# Binding a mixed surface on UPF0102 protein VCB98_03360

How can one small protein complement a surface that is partly greasy and partly charged? That was the problem at this site on UPF0102 protein VCB98_03360, where a helix rich in arginine ran beside a leucine-bearing strand and a short loop. All structures and binding outcomes here were computed, and none was measured experimentally.

Target sequence: MSRERGKAAETFAEQWLAQKGLQPLERNLHLAGAELDLVMLDGDTVVFVEVRHRQQDDYGDGIETVSRRKRRLMARAAECFMATRGPDRDGRFDLIAIDGSLESPRIDWLPDAFDLDDI

Starting minibinder: NKKKEVILQQKGNLELSKKAKKLVEKLVEVVAENPNDKKKIKAAAKELADAVKKEEKKAGKDDDVEIYVDRDNGFWVIALVVGDEGFFLIIIQQ

A model of the two together, with the target as the first chain:
């Protein structure tokens, strides 16, 4: 059940970002013992997207932080991806926070949440 | 016997010993000679991880040493992870 909700949130985020002009590239990437939710293109830049979904949000916007451990895991998978699939492209990390139901969500998009070199 | 394109990347404050570097070379040769034999490649990768773990213990460090072996886009992707200190990526074109 929660895995199915995670996939629904990732699908929502992917479609939402596509409406913003990003192109889908990969989903649920598993490399080097780490996972990336979404990989998209913004022009020539590879965008690695972390998706967070909270069902209850009675308290307004919380700022989502990505722990240092999570950032290191994401960077590891991203570096593998860049080396094997996009060696001449730039890369960045974005965060999508979805609060509430996917039928009437509140969406916070934080572009460029951290760089590949933030380890 | 063909040589493969090899990419070595390092993040963090990690240095491989001479012994570990020789085991990386051995791993590259195992991949070159056995490009579709994941079991042999994982065994060579484990030998490297075991050597690094032994060296960490000898130095009085208690870091976990993990190694991951994946295939992606025609490459073998091997990640040696030493605690929170950093990682080495060994990326070998098939």
């Amino acid at each position: 059940m929660s895995r199915e909700r995670g996939k629904a949130a990732e699908t929502f985020a992917e479609q939402w970002l596509a409406q913003k002009g990003l192109q889908p590239l990969e989903r649920n990437l598993h490399l080097a013992g780490a996972e990336l939710d979404l990989v998209m293109l913004d022009g020539d830049t590879v965008v690695f997207v972390e998706v967070r979904h909270r069902q209850q949000d009675d308290y307004g916007d919380g700022i989502e932080t990505v722990s240092r451990r999570k950032r290191r895991l994401m960077a590891r998978a991203a570096e593998c991806f860049m080396a094997t699939r996009g060696p001449d492209r730039d890369g960045r990390f974005d965060l999508i926070a979805i609060d509430g139901s996917l039928e009437s969500p509140r969406i916070d998009w934080l572009p460029d949440a951290f760089d590949l070199d933030d380890i | 016997n063909k040589k493969k394109e090899v990419i070595l990347q390092q993040k963090g404050n990690l240095e491989l010993s001479k012994k570990a570097k020789k085991l990386v070379e051995k791993l590259v040769e195992v991949v070159a000679e056995n490009p579709n034999d994941k079991k042999k490649i994982k065994a060579a990768a484990k030998e490297l991880a075991d050597a690094v773990k032994k060296e960490e213990k000898k130095a009085g460090k208690d870091d976990d040493v993990e190694i991951y072996v994946d295939r992606d886009n025609g490459f073998w992707v091997i990640a040696l992870v030493v605690g929170d200190e950093g990682f080495f990526l060994i990326i070998i074109q098939q």

The binder faced the site with a four-stranded sheet. Each variant was made from the best design so far and compared with it, and substitutions always refer to the binder.

## 1. K11D

K11D left predicted affinity about the same. On the binder's first strand, lysine had formed salt bridges with target E79 and D117. Aspartate kept a contact with target I119 but put like charge near E79, so those salt bridges seemed dispensable. The starting design stayed.

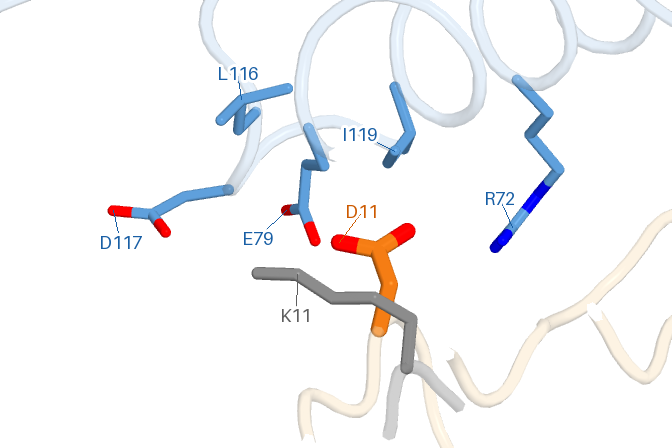
K11D near target E79, D117 and I119, with the old side chain in gray, the new one in orange and target residues in blue. The close-ups each come from a single predicted structure, whose polar contacts are dashed; the discussion ignores those that don't recur across predictions.

## 2. Y68A/D84E

Predicted affinity was lower with Y68A/D84E. Binder Y68, on the second strand, had covered target A32 and G33, while binder D84, in a loop, only grazed target R72. The variant could not be placed confidently. Losing the aromatic cover was a plausible cause, though the substitutions were not separated.

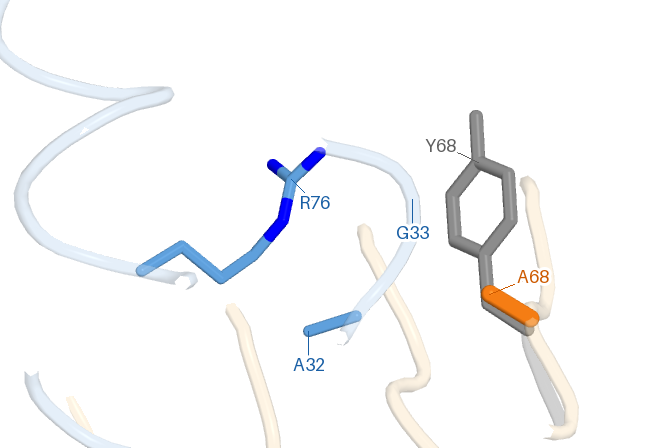
Y68A beside target A32, G33 and R76.

## 3. N73Q/V77E

N73Q/V77E had a strongly negative predicted effect, and left the binding mode uncertain. The binder's loop residue N73 had hydrogen-bonded to the backbone of target T84, and its V77, on the third strand, had rested against target C80. Lengthening the amide or burying a charge could each have been responsible.

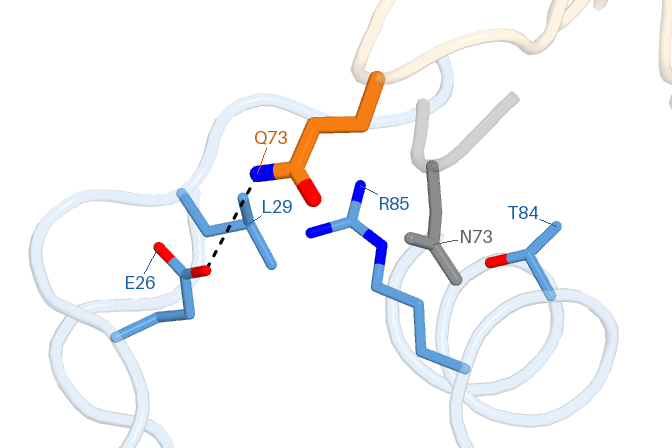
N73Q near target T84 and R85.

## 4. V77S

V77S was expected to reduce affinity. Serine replaced the branched hydrocarbon facing target C80 with a small polar group, and no reliable pose emerged. This suggested that the position needed nonpolar packing.

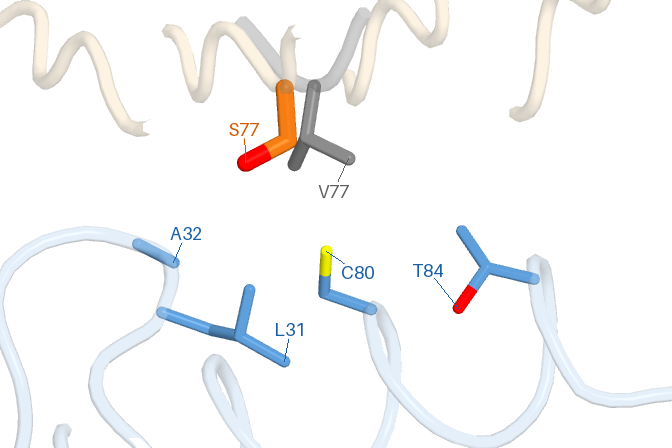
V77S among target L31, A32, C80 and T84.

## 5. Y68R/F87Y

The predicted effect of Y68R/F87Y was negative. Arginine replaced the ring over target A32 and G33, while the ring on the binder's fourth strand, against target R76, gained a hydroxyl. Without a dependable pose, the cause stayed open, although both variants lacking binder Y68 had lost ground.

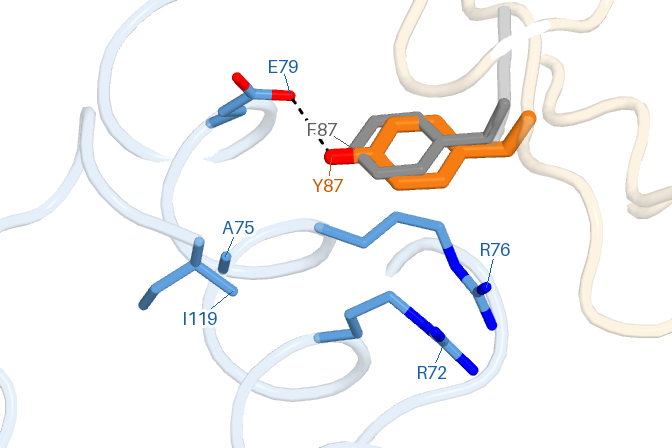
F87Y near target R72, R76 and E79.

## 6. G86E

With G86E, predicted affinity hardly moved. The glycine, on the fourth strand, had only brushed target R72. Glutamate might have paired with that arginine but found no lasting partner, although neighboring binder E85 came to lie against it. The substitution was not kept.

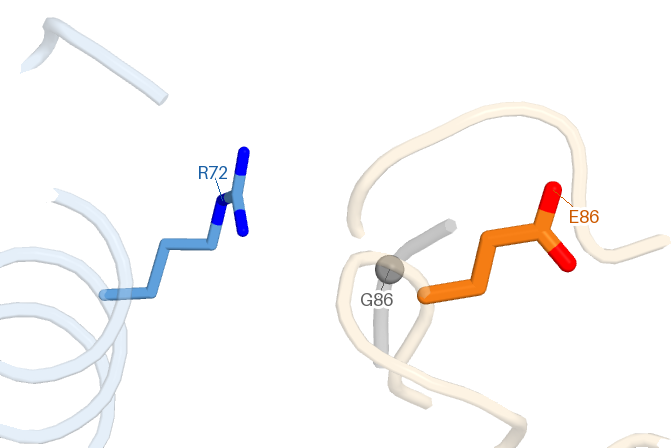
G86E and target R72.

## 7. F75Y

F75Y was predicted to be roughly neutral. Either ring on the third strand lay against target T84, so the added hydroxyl appeared to be tolerated. A new backbone hydrogen bond between binder D84 and target R72 brought no evident benefit, and phenylalanine stayed.

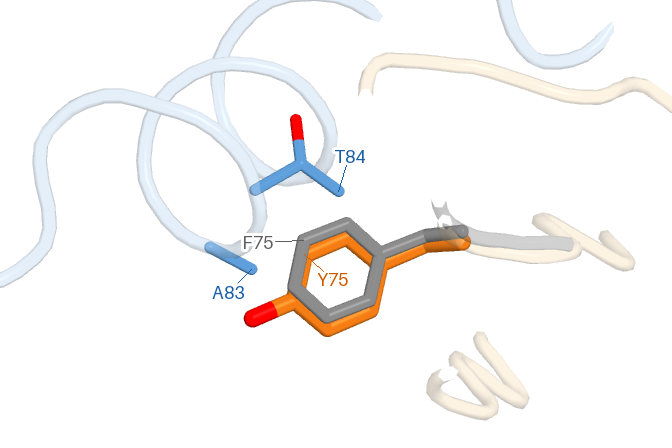
F75Y beside target A83 and T84.

## 8. D70L

Predicted affinity was much lower for D70L. The aspartate, on the second strand, had hydrogen-bonded to the backbone of target A32. Leucine has no side-chain group that can do this, and the model no longer settled on a binding mode. That bond had probably helped anchor the sheet.

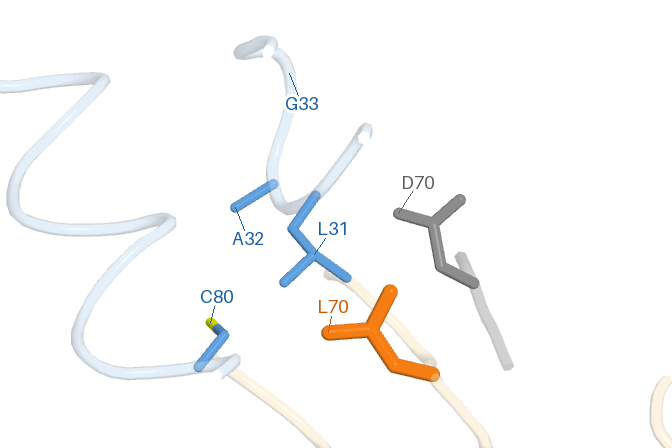
D70L beside target L31, A32, G33 and C80.

## 9. L89E

L89E was expected to enhance affinity, and became the best design so far. On the fourth strand, leucine had contacted target E79 and C80. Glutamate lay against target R76 instead, despite the like charge of E79 nearby.

Binder D70 and V77 gained contact with target L31, and binder I91 with C80, while binder D72 left L31 and binder V81 left R76. The gain may have come from this repacking or from attraction to the arginine, though no salt bridge appeared.

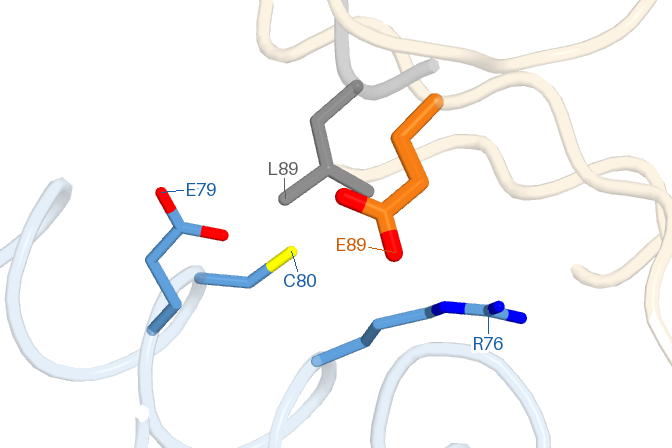
L89E among target R76, E79 and C80.

## 10. V77I/E85K

On the L89E background, V77I/E85K was expected to reduce affinity sharply, and its pose was unresolved. Isoleucine added bulk where valine met target L31 and C80. Lysine brought positive charge to a fourth-strand position that skimmed target R72 and R76. Crowding, repulsion or both could have contributed.

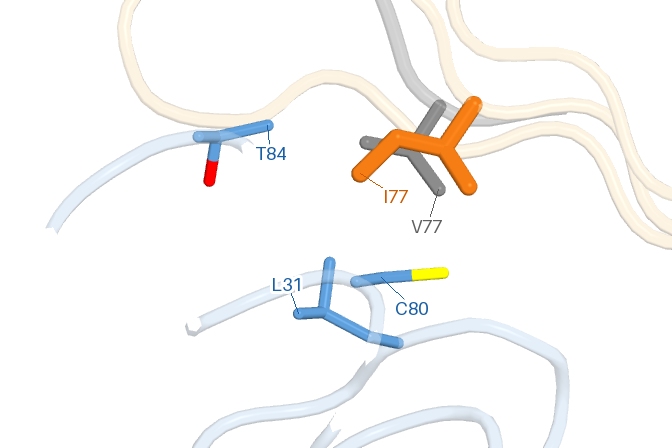
V77I against target L31, C80 and T84.

## 11. L8R

L8R gave a lower predicted affinity. Leucine on the first strand had made a nonpolar contact with target A83, whereas arginine held no consistent contact. An alanine methyl group offers nothing to a charge, which probably explained the loss.

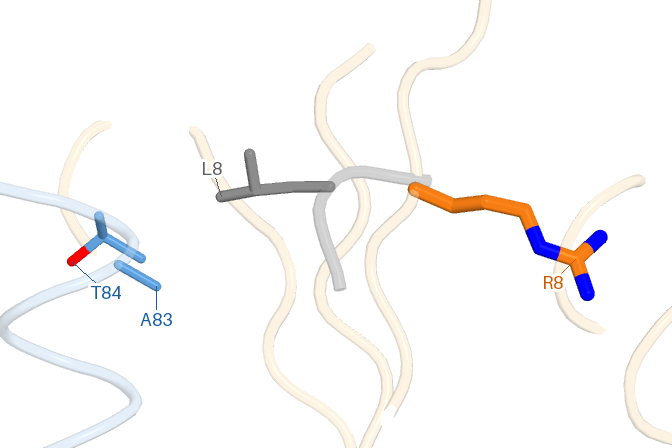
L8R near target A83 and T84.

## 12. D72R

For D72R, the predicted effect was strongly negative. The aspartate, on the second strand, had a hydrogen bond to target T84 and a salt bridge with target R85. Arginine instead paired with target E26 and lay across L29, L31 and F81, while binder N73 lost contact with R85. A long, charged side chain apparently suited this greasy patch poorly, even with a new salt bridge.

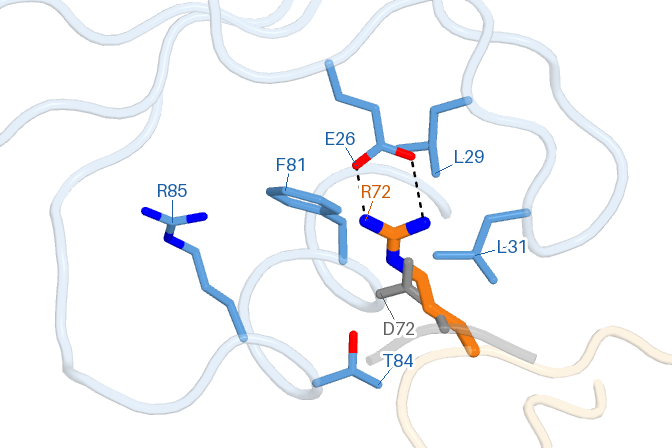
D72R among target E26, L29, L31, F81, T84 and R85.

## 13. D72L

Predicted affinity was higher with D72L, which joined L89E in the best design so far. Leucine gave up the aspartate's polar bonds and settled against target L31 and F81. Binder N73 left target R85 and exchanged its bond to the backbone of target T84 for another to the same residue. Burying nonpolar surface seemed to outweigh the lost salt bridge.

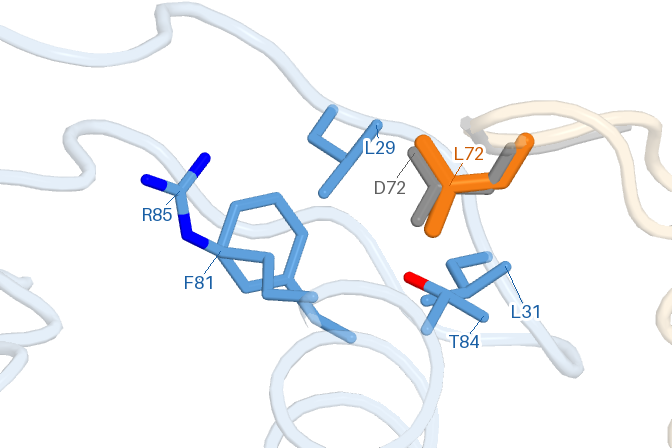
D72L among target L29, L31, F81, T84 and R85.

## 14. K11R/D70N

K11R/D70N was expected to reduce affinity greatly, and yielded no trustworthy pose. Binder K11 had paired with target E79, and binder D70 had touched target L31 and bonded to the A32 backbone. Since position 11 had tolerated charge reversal, suspicion fell on the lost carboxylate at 70, but D70N was not tried alone.

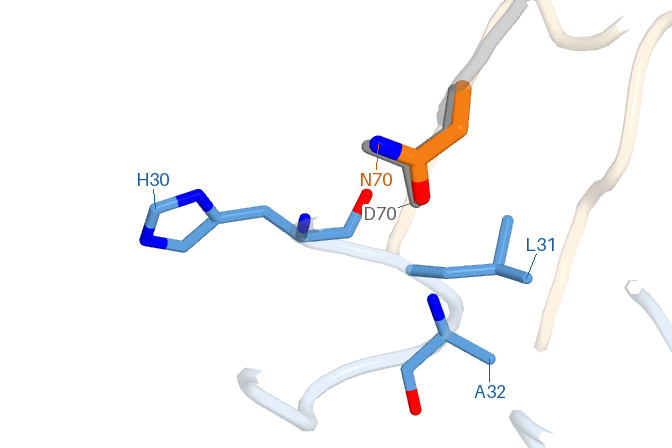
D70N near target H30, L31 and A32, with the variant laid onto the earlier design's pose.

## 15. F87W

F87W made little difference to predicted affinity. Like phenylalanine, tryptophan lay against target R76, a common pairing of ring and arginine. A backbone hydrogen bond between binder E85 and that arginine disappeared, and the substitution was set aside.

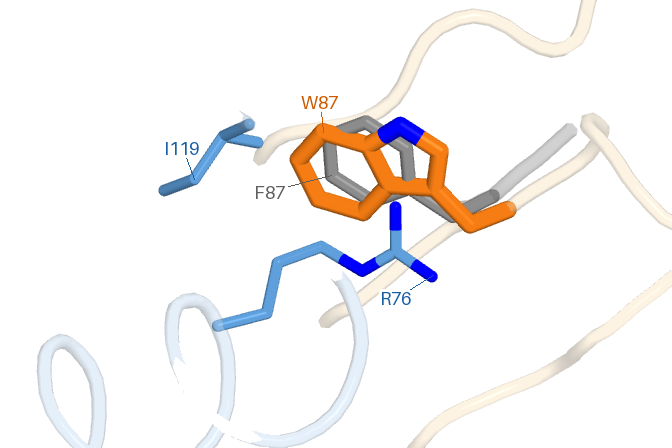
F87W near target R76 and I119.

## 16. L72F

With L72F, predicted affinity was far lower. The ring kept leucine's contacts with target L31 and F81 and reached L29 and T84, while binder N73 returned to the T84 backbone. The wider contacts did not explain the loss. Perhaps the ring, like arginine, was too large to let the sheet sit well.

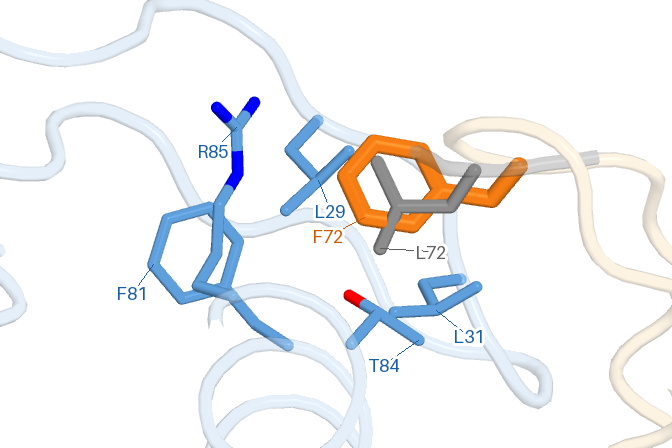
L72F among target L29, L31, F81, T84 and R85.

## 17. G12S/F87W

The predicted effect of G12S/F87W was positive, making this the best design so far. Neither glycine nor serine at position 12, on the first strand, held a target contact, and tryptophan again lay against target R76. Binder E85 lost its backbone hydrogen bond with R76, but binder E89 gained a salt bridge to it and packed against both R76 and C80.

Because F87W alone had been neutral, serine seemed to matter, either by itself or together with tryptophan. It may have steadied the sheet, since glycine is a poor strand former.

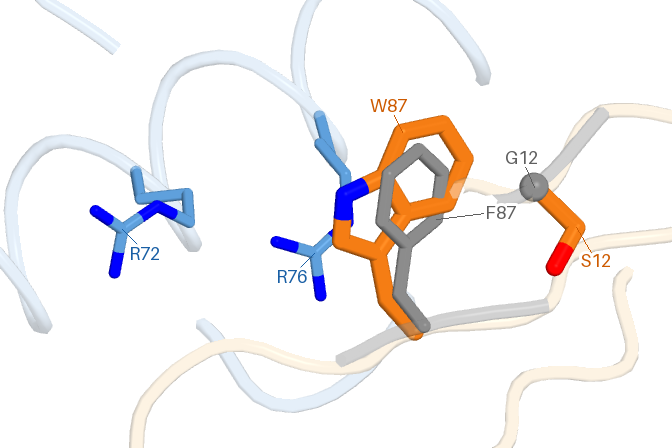
G12S/F87W with target R72 and R76.

## 18. V77A/D84K

V77A/D84K had a large negative predicted effect, with no convincing placement on the target. Alanine shortened the side chain that met target L31 and C80. Lysine put positive charge on the binder loop that had a backbone hydrogen bond with target R72. Either could have hurt, and neither was kept.

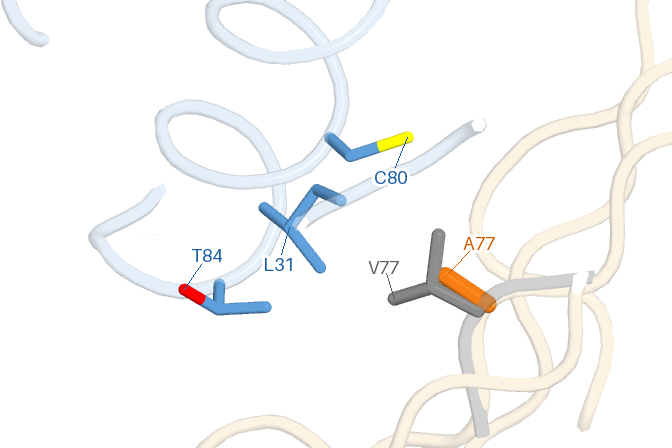
V77A beside target L31, C80 and T84.

## The final design and what the target wanted

The best design overall carried G12S/D72L/F87W/L89E. Its predicted affinity was much higher than that of the starting design, and its interface was modelled confidently.

Final sequence: NKKKEVILQQKSNLELSKKAKKLVEKLVEVVAENPNDKKKIKAAAKELADAVKKEEKKAGKDDDVEIYVDRLNGFWVIALVVGDEGWFEIIIQQ

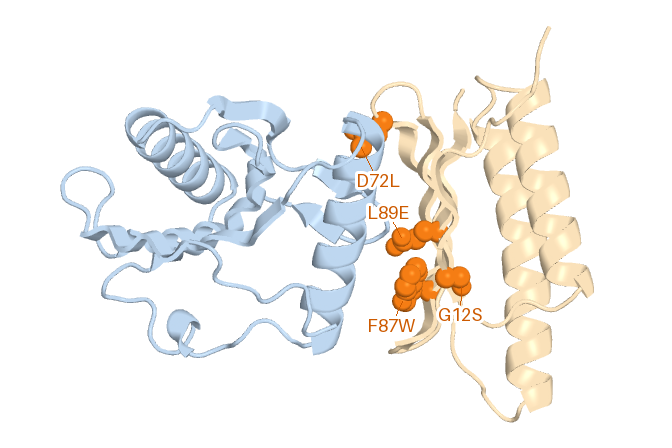
The final complex, with the target in pale blue, the binder in pale orange and side chains that differ from the start as orange spheres.

The predictions favored a closely fitted nonpolar center: leucine at binder position 72 against target L31 and F81, valine at 77 against L31 and C80, and leucine at 8 against A83. Beside that center, they favored aspartate at 70, bonded to the target's A32 backbone. Tyrosine at 68 over target A32 and G33 also looked useful, though it was only replaced in paired substitutions.

Toward target R76, they favored glutamate at binder position 89 and accepted phenylalanine or tryptophan at 87, with tryptophan advancing only alongside serine at 12. Binder positions 11, 75 and 86 tolerated the single substitutions tried.

The changes to avoid, by these predictions, were arginine at binder position 8, arginine or phenylalanine at 72, leucine at 70 and serine at 77. Good fit appeared to matter more than extra bulk or an additional salt bridge.